# Fitting an antibody to a Lentzea universal stress protein

This site poses a problem of mixed chemistry: hydrophobic side chains lie among charged ones and beside exposed strand backbone. A binder must cover the greasy patches without stranding the polar groups. The target is a nucleotide-binding universal stress protein (UspA family) from Lentzea, and the binder is an antibody Fv.

Target: MSDNELRPIVVGVDGSAAGAAAFRWAAAEARRWGCSLDAISVWHMDYGVMTNPRAVASGLDPASMEAENRSVLEAATADAEDADVRRILIEGDAKKLLVEMSRDARMLVVGNRGRGTVSELLLGSVSAYCVHHATCPVVVVKTP

Starting design: VH: EVTLKESGPALVKPTQTLTLTCTFSGFSSSFNDVYLGWIRQPPGKALEWLANIYVPYLKRYNPSLKNRLTISKDTSKNQVVLTMTNMDPVDTATYYCARVKHKSFDVWGQGTMVTVSS VL: DIQMTQSPSSLSASVGDRVTITCLASEDIYGALAWYQQKPGKAPKLLIYAVSFLQSGVPSRFSGSGSGTDYTLTISSLQPEDFATYYCQQYSDYRLTFGGGTKVEIK

Computed backbone of the complex, before any changes:
Amino acid sequence: MSDNELRPIVVGVDGSAAGAAAFRWAAAEARRWGCSLDAISVWHMDYGVMTNPRAVASGLDPASMEAENRSVLEAATADAEDADVRRILIEGDAKKLLVEMSRDARMLVVGNRGRGTVSELLLGSVSAYCVHHATCPVVVVKTP
Amino acid sequence: EVTLKESGPALVKPTQTLTLTCTFSGFSSSFNDVYLGWIRQPPGKALEWLANIYVPYLKRYNPSLKNRLTISKDTSKNQVVLTMTNMDPVDTATYYCARVKHKSFDVWGQGTMVTVSS
Amino acid sequence: DIQMTQSPSSLSASVGDRVTITCLASEDIYGALAWYQQKPGKAPKLLIYAVSFLQSGVPSRFSGSGSGTDYTLTISSLQPEDFATYYCQQYSDYRLTFGGGTKVEIK
Repeated sequence: MSDNELRPIVVGVDGSAAGAAAFRWAAAEARRWGCSLDAISVWHMDYGVMTNPRAVASGLDPASMEAENRSVLEAATADAEDADVRRILIEGDAKKLLVEMSRDARMLVVGNRGRGTVSELLLGSVSAYCVHHATCPVVVVKTP
Repeated sequence: EVTLKESGPALVKPTQTLTLTCTFSGFSSSFNDVYLGWIRQPPGKALEWLANIYVPYLKRYNPSLKNRLTISKDTSKNQVVLTMTNMDPVDTATYYCARVKHKSFDVWGQGTMVTVSS
Repeated sequence: DIQMTQSPSSLSASVGDRVTITCLASEDIYGALAWYQQKPGKAPKLLIYAVSFLQSGVPSRFSGSGSGTDYTLTISSLQPEDFATYYCQQYSDYRLTFGGGTKVEIK
């Protein structure tokens, strides 16, 4: 066996329609290869906001934000069927983490847009960064 | 309930490689958030972070020690293993395994004392 | 590395006193700060994360504040069981660093 046959498929998941489409495509692909699927959700905490009492009252505390992001990841990956899915929730910089994980991935699967995308352009900033910097094949899954 | 227990030699000679094992339990299998780190404390001195491991291929090392450290994770044995090469008497410390949550350490093992001497 | 300077290095106080411990970061850490309590012969225990959020089971007499480079742990009414060494820890980047510690002794 080659090392590529043991490597997982990595998919970025953010609760968007594009992220959900990316997950479904990646799950089908992982089943074809017989490899594991690492579904990763990366969230960001603005710790300056955490010292604001109004932000805490609005559920922006670290524990509440982690719980919400965990729920989003669970919901987005619920229809995995028989794919071998690892659900990974990490706080950090999504584009840097995805590129780092690409070094050990069979392929990296991302949607064409993310939740944080403010542009109407075809490709969001995380996906564009991954296309330019990942060290494995990148699949960008499009939604109308 | 999460539990962590460190194991390894109490005495290591200079230049030898230290291998420490953290055995963990109480983690849910439905979510792969078994994130662990190693911290050491020389007698009477401050805490020093060594390494974290999130998934087998996502690791972070203290940059001042990264050439000496290797961290790995064996989920089938519920173990995280830290190796530290070229031990020196200044590396004498209590070594702790801890759970990483939000980049801080919310559950700690009891620690294991490692003495480096001839 | 982001260096964390704690002050004072030690203090003595009476039961009921208000105790303040400070932690100064060498650069802005954006509130990515935790506080730990360590009793002799024991592992550290997380008290506070993200500057001001108390870990479950931590008494309300403990509080944290600060921003930028300056952070403070306060014990509003010192109790006999609060005799310990306290450490701050920054996690604003992947290179986690601890302060030198503050030993609190009860008179």

All effects on binding are estimated from modeled structures, and neither has been checked by experiment. Numbering runs sequentially along each chain. Each step mutates the working design, the best so far.

## The strand edge and neighboring patches

Problem 1. Heavy-chain Tyr35 hydrogen-bonds to the backbone of target Leu89, and heavy-chain Leu58 rests against target Leu97 and Glu100. Do Tyr35Asn and Leu58Tyr together raise, lower or preserve binding?

Solution. They lower predicted binding sharply and are dropped. No reliable complex emerges. Asparagine may be too short to reach the strand, although the two effects cannot be separated.

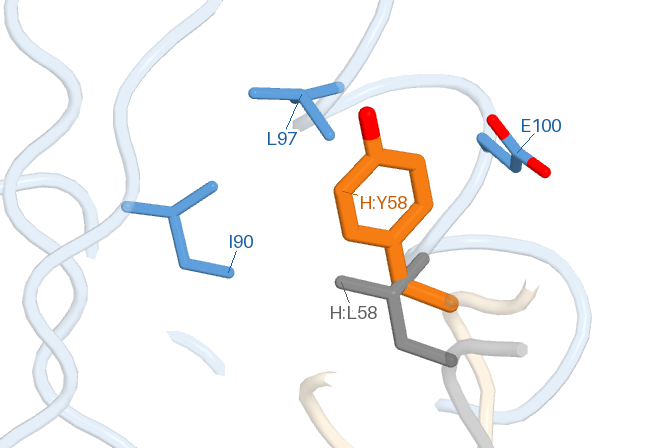
Heavy-chain Leu58Tyr, with the old side chain gray, the new one orange, and target Ile90, Leu97 and Glu100 blue. The close-ups each come from a single predicted structure, whose polar contacts are dashed; a bond that most other predictions lack is treated as absent in the text.

Problem 2. Heavy-chain Asn32 touches target Arg86 and pairs backbones with Arg87, while light-chain Tyr30 pairs backbones with target Gly48. Are Asn32Asp and Tyr30Trp bad news?

Solution. Yes, predicted binding suffers, and neither is kept. The binder's placement becomes uncertain, so contacts offer no explanation.

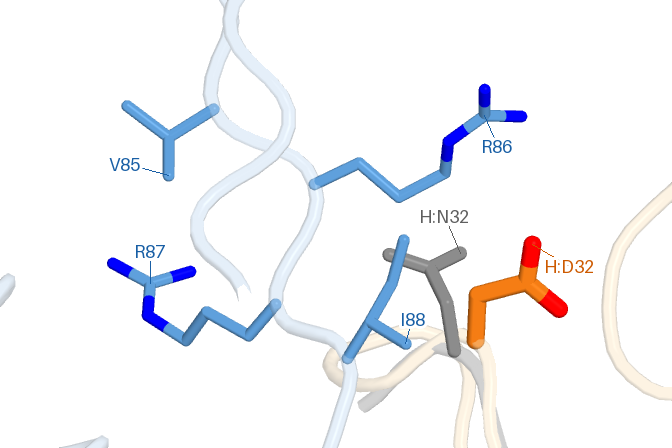
Heavy-chain Asn32Asp beside target Arg86 and Arg87.

Problem 3. Heavy-chain Tyr35 bonds to target Leu89, and light-chain framework Tyr49 leans on target Pro62. How do Tyr35Glu and Tyr49Val look?

Solution. Poor: modeled binding deteriorates greatly, with no dependable pose, and both are discarded. A second setback involving Tyr35 suggests that its reach matters, though neither step isolates it.

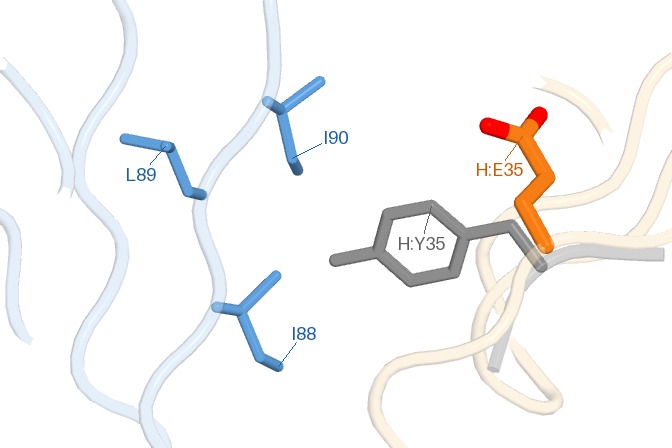
Heavy-chain Tyr35Glu beside target Ile88, Leu89 and Ile90.

Problem 4. Heavy-chain Asn32 meets target Arg86 and Arg87, and light-chain Tyr30 meets target Gly48. What happens on introducing Asn32Asp and Tyr30Asp?

Solution. Predicted binding stays about put, and the working design stands. Asp32 retains asparagine's contacts. Asp30 bonds to the Gly48 backbone but approaches negatively charged target Asp46. Since Asn32Asp is tolerated here, the bulky tryptophan is the likelier trouble in step 2.

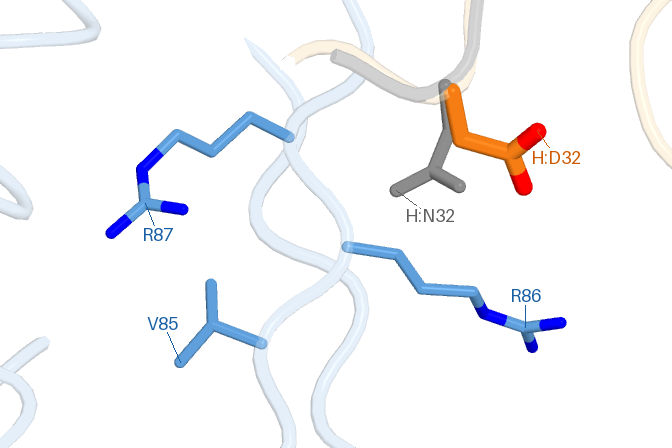
Heavy-chain Asn32Asp beside target Val85, Arg86 and Arg87.

## The hydrophobic patches and their charged rims

Problem 5. Heavy-chain Val55 sits against target Ile88, and light-chain Phe53 covers target Met50, Val56, Asp61 and Pro62. How does a variant with Val55Met and Phe53His compare with the working design?

Solution. It is predicted to bind far more weakly, lacks a clear placement and is set aside. Methionine may crowd the strand, or polar histidine may suit the largely greasy patch poorly.

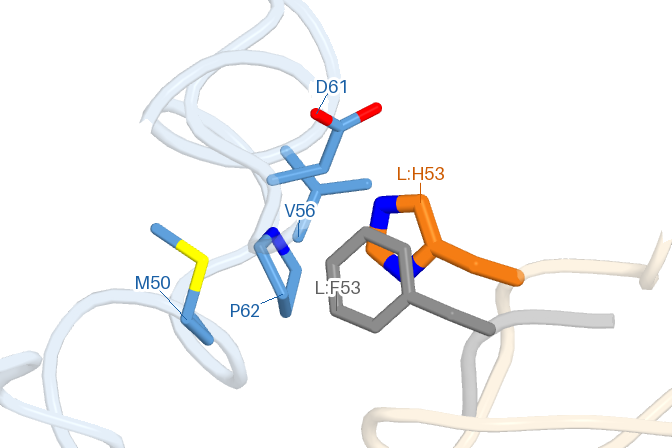
Light-chain Phe53His among target Met50, Val56, Asp61 and Pro62.

Problem 6. Heavy-chain Tyr54 in CDR-H2 has no consistent partner. Heavy-chain His102 in CDR-H3 touches target Trp43 and Pro62 and hydrogen-bonds to Glu66. Do Tyr54Ile and His102Phe do anything at all?

Solution. Yes, they strengthen predicted binding, and both enter the working design. Ile54 reaches target Ile90. Phe102 gives up the hydrogen bond, keeps those neighbors and adds target Met45. Better hydrophobic packing at either position plausibly outweighs the lost bond.

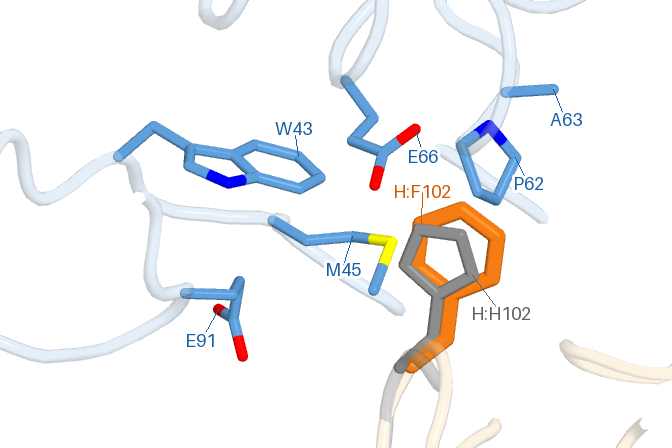
Heavy-chain His102Phe among target Trp43, Met45, Pro62 and Glu66.

Problem 7. Heavy-chain Leu58 contacts target Leu97, Glu100 and Met101, and heavy-chain Arg60 forms a salt bridge with that glutamate. Do Leu58Ile and Arg60Tyr raise, lower or preserve binding?

Solution. They lower computed binding greatly and are rejected. Ile58 loses Glu100, Tyr60 only grazes Leu97, and heavy-chain Tyr57 leaves target Pro8. The missing salt bridge is a likely cause, since tyrosine offers no positive charge.

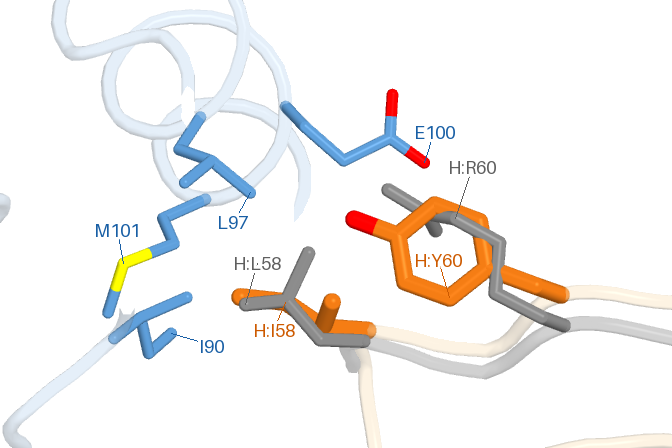
Heavy-chain Leu58Ile and Arg60Tyr beside target Leu97, Glu100 and Met101.

Problem 8. Heavy-chain Asn32 pairs backbones with target Arg87, and heavy-chain Leu58 covers target Leu97, Glu100 and Met101. Are Asn32Ser and Leu58Ser bad news?

Solution. Yes, predicted binding suffers badly, and both are dropped. No trustworthy pose remains, but serine is probably too small and polar to cover this helix as leucine does.

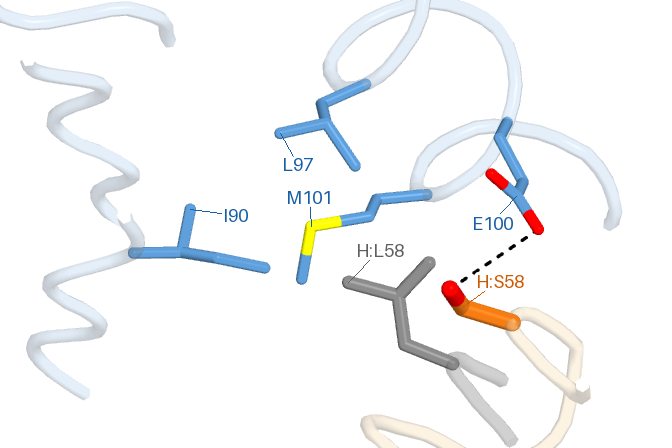
Heavy-chain Leu58Ser beside target Ile90, Leu97, Glu100 and Met101.

Problem 9. Heavy-chain Phe31 lies against target Arg70, Leu73, Glu74 and Arg87, and heavy-chain Phe102 against target Trp43, Met45, Pro62 and Glu66. Light-chain Tyr49 also meets that proline. How do Phe31Tyr, Phe102Leu and Tyr49Asp look?

Solution. Unremarkable: predicted binding is about unchanged, and none is kept. Tyr31 merely brushes the arginines, Asp49 disengages, and heavy-chain Asn32 and Leu58 lose some contact. Leu102 fits against target Trp43, Pro62 and Glu91, while heavy-chain Lys101 gains target Glu66, perhaps offsetting those losses.

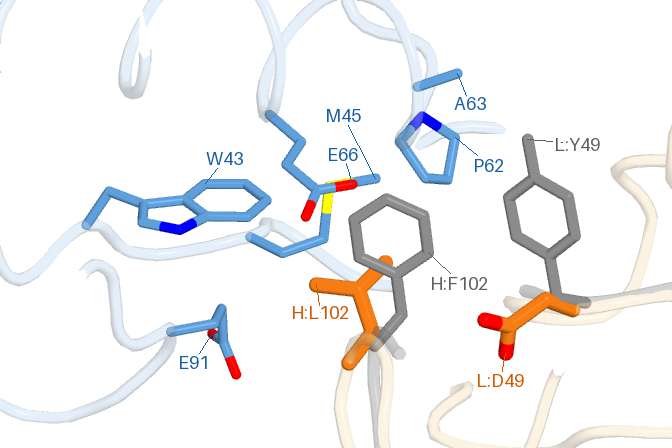
Heavy-chain Phe102Leu and light-chain Tyr49Asp near target Trp43, Pro62, Glu66 and Glu91.

Problem 10. Heavy-chain Phe31 and Phe102 start with those same partners, and light-chain Ala50 skims target Pro62. What happens with Phe31Glu, Phe102Val and Ala50Leu?

Solution. Expected binding decreases steeply, no convincing complex forms, and the working design stands. Removing both rings may strip away too much packing surface, though crowding by Leu50 could contribute.

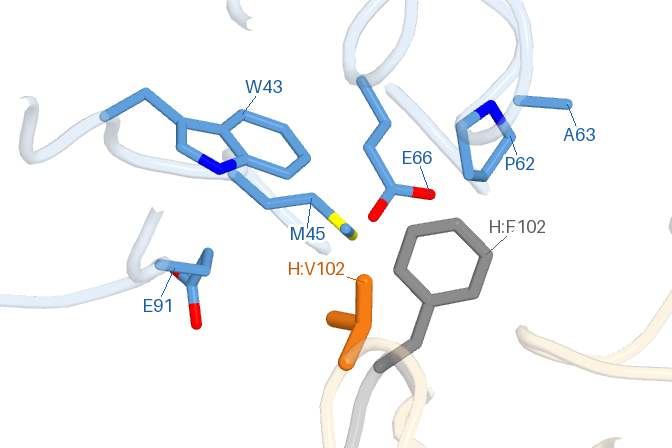
Heavy-chain Phe102Val among target Trp43, Met45, Pro62 and Glu66.

## Around target Tyr47

Problem 11. In CDR-L1, light-chain Tyr30 grazes target Tyr47 and Gly48, and light-chain Ala32 presses on target Tyr47. How does a variant with Tyr30Ser and Ala32Ser compare with the working design?

Solution. It is predicted to bind more tightly and becomes the working design. Both serines touch the target only lightly. Heavy-chain Lys103 gains target Tyr47 and Glu91, heavy-chain Phe102 trades target Trp43 and Met45 for Ala63, and light-chain Tyr91 leaves target Tyr47. The benefit may be indirect, with CDR-H3 settling differently.

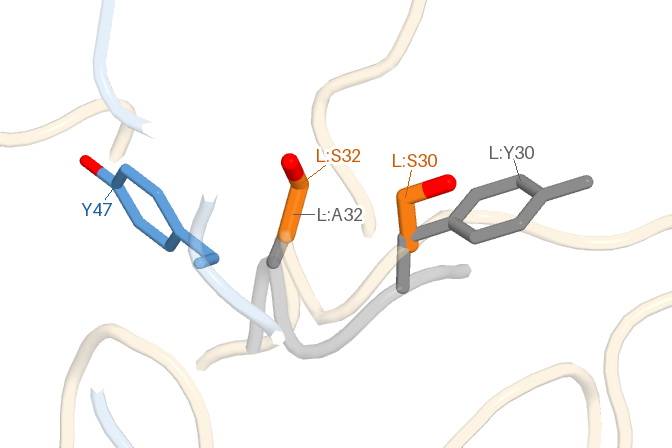
Light-chain Tyr30Ser and Ala32Ser beside target Tyr47.

Problem 12. Heavy-chain Phe102 contacts target Pro62, Ala63 and Glu66, and its backbone bonds to target Tyr47, which light-chain Ser32 brushes. Do the reversions Phe102His and Ser32Ala do anything?

Solution. Yes, they weaken modeled binding and are discarded. His102 regains target Trp43 and the Glu66 hydrogen bond, and Ala32 returns to Tyr47. However, heavy-chain Lys103 loses its packing against target Tyr47 and Glu91, and light-chain Tyr94 its bond to that glutamate. The restored contacts apparently fail to compensate.

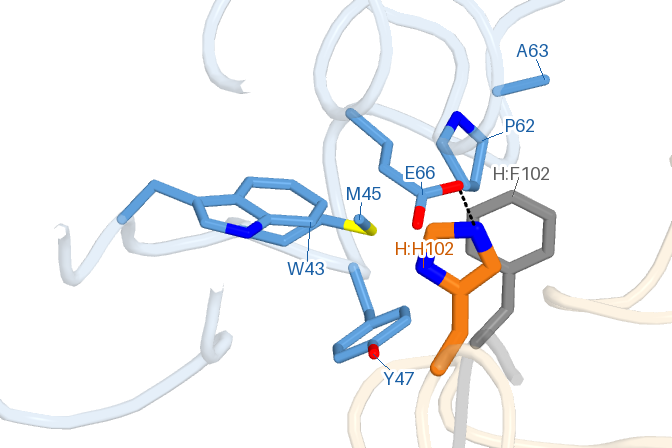
Heavy-chain Phe102His among target Trp43, Tyr47, Pro62 and Glu66.

Problem 13. Heavy-chain Leu58 touches target Leu97 and Glu100, heavy-chain Phe102 covers the target's Pro62 patch, and light-chain Ser32 skims target Tyr47. Do Leu58Asn, Phe102Gln and Ser32Trp raise, lower or preserve binding?

Solution. They lower predicted binding drastically, leave the pose unresolved and are dropped. Polar amides may be poor substitutes for hydrophobic side chains here, and tryptophan may not fit.

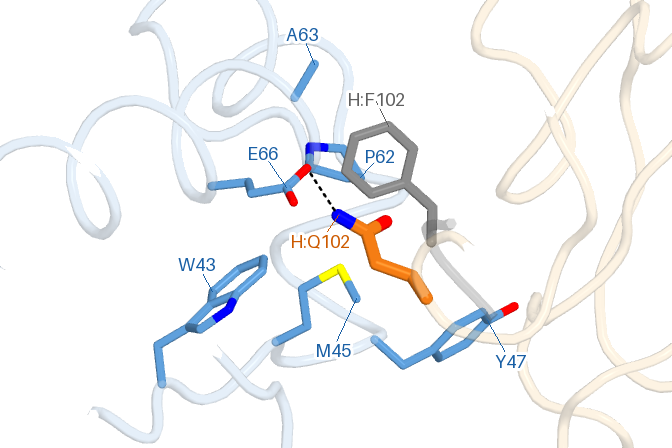
Heavy-chain Phe102Gln among target Tyr47, Pro62, Ala63 and Glu66.

## The strand end and adjoining helices

Problem 14. Light-chain Gly31 grazes target Tyr47. Light-chain Tyr94 bonds to the backbone of target Glu91 and rests on target Leu97. Are Gly31Met and Tyr94Leu bad news?

Solution. No, the prediction is roughly neutral, and neither is adopted. Met31 settles against Tyr47, while Leu94 loses the bond and scarcely reaches Leu97. Gain and loss may cancel.

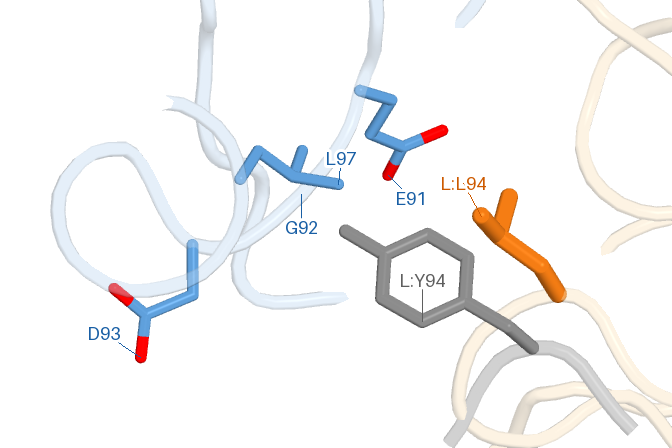
Light-chain Tyr94Leu beside target Glu91 and Leu97.

Problem 15. Heavy-chain Lys103 forms a salt bridge with target Glu91 and lies along target Tyr47, which light-chain Gly31 brushes. How do Lys103His and Gly31Asp look?

Solution. Unremarkable: computed binding hardly changes, and the working design stands. His103 hydrogen-bonds to both partners, plausibly replacing the salt bridge. Asp31 stays peripheral, and light-chain Tyr94 loses its bond to Glu91.

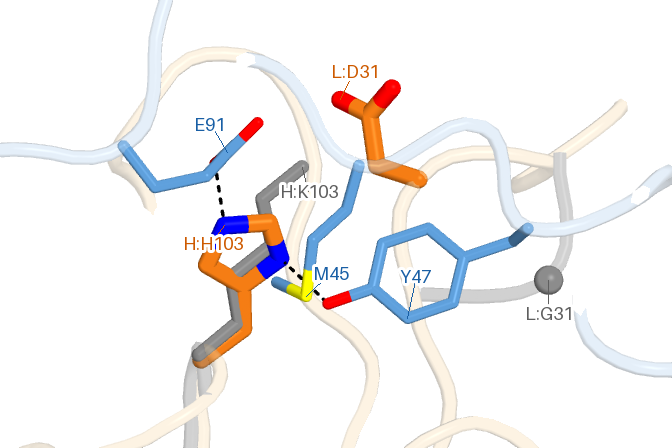
Heavy-chain Lys103His and light-chain Gly31Asp near target Met45, Tyr47 and Glu91.

Problem 16. Heavy-chain Ser30 has no lasting contact, heavy-chain Leu58 touches target Leu97 and Glu100, and light-chain Ser52 skims target Thr51. What happens with Ser30Leu, Leu58Tyr and Ser52Gly?

Solution. Predicted binding increases, and all three are kept. Leu30 lies against target Glu74 and Arg87, bonding to the latter through its own backbone. Tyr58 adds target Ile90 and Met101, while Gly52 disengages. Heavy-chain Phe102 regains target Trp43, though heavy-chain Lys103 loses its salt bridge. Broader packing probably explains the gain, and the tolerance of Tyr58 points toward Tyr35Asn as the trouble in step 1.

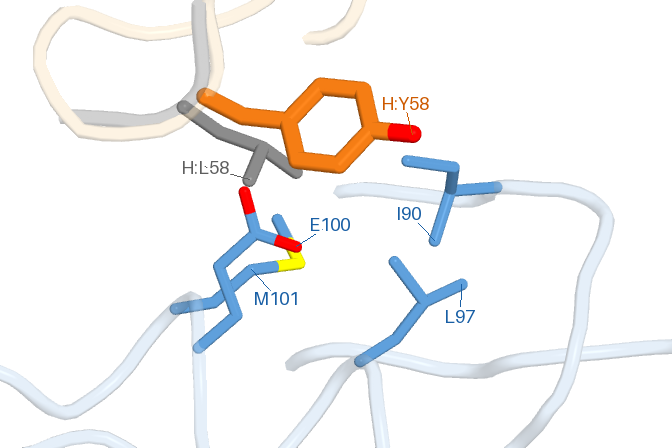
Heavy-chain Leu58Tyr among target Ile90, Leu97, Glu100 and Met101.

## The whole interface

The best design combines the mutations of steps 6, 11 and 16. It has a confidently modeled interface and is predicted to bind far better than the start.

Final design: VH: EVTLKESGPALVKPTQTLTLTCTFSGFSSLFNDVYLGWIRQPPGKALEWLANIIVPYYKRYNPSLKNRLTISKDTSKNQVVLTMTNMDPVDTATYYCARVKFKSFDVWGQGTMVTVSS VL: DIQMTQSPSSLSASVGDRVTITCLASEDISGSLAWYQQKPGKAPKLLIYAVGFLQSGVPSRFSGSGSGTDYTLTISSLQPEDFATYYCQQYSDYRLTFGGGTKVEIK

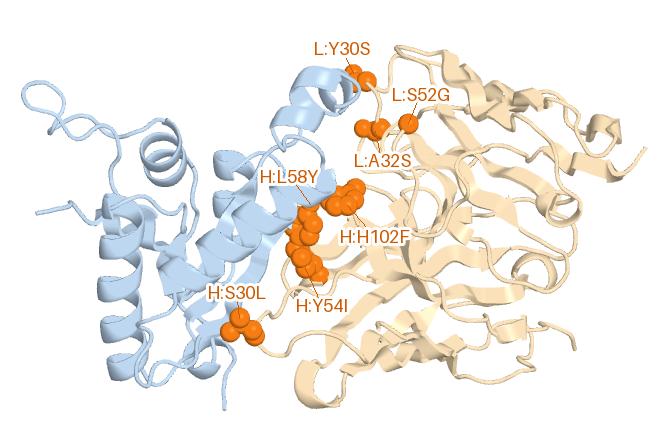
The final complex, with the target pale blue, the binder pale orange and side chains that differ from the start as orange spheres.

The predictions favor broad hydrophobic contact bordered by complementary charges, although grouped mutations leave individual credit uncertain. On the heavy chain, Leu30 and Phe31 cover the area around target Arg87, while Ile54 and Val55 meet the strand's isoleucines. Heavy-chain positions 58 and 102 suit large hydrophobic or aromatic side chains, here tyrosine and phenylalanine.

Heavy-chain Asn32 pairs with the target's strand backbone, and heavy-chain Asp33, Arg60 and Lys101 balance target Arg70, Glu100 and Glu66, respectively. On the light chain, the models favor serines at 30 and 32, and Phe53 over target Met50 and Pro62.

The predictions argue against small polar residues at heavy-chain 58, losing heavy-chain Arg60, and tryptophan at light-chain 30 or 32. They also favor keeping heavy-chain Tyr35, even though its original hydrogen bond is not among the final contacts.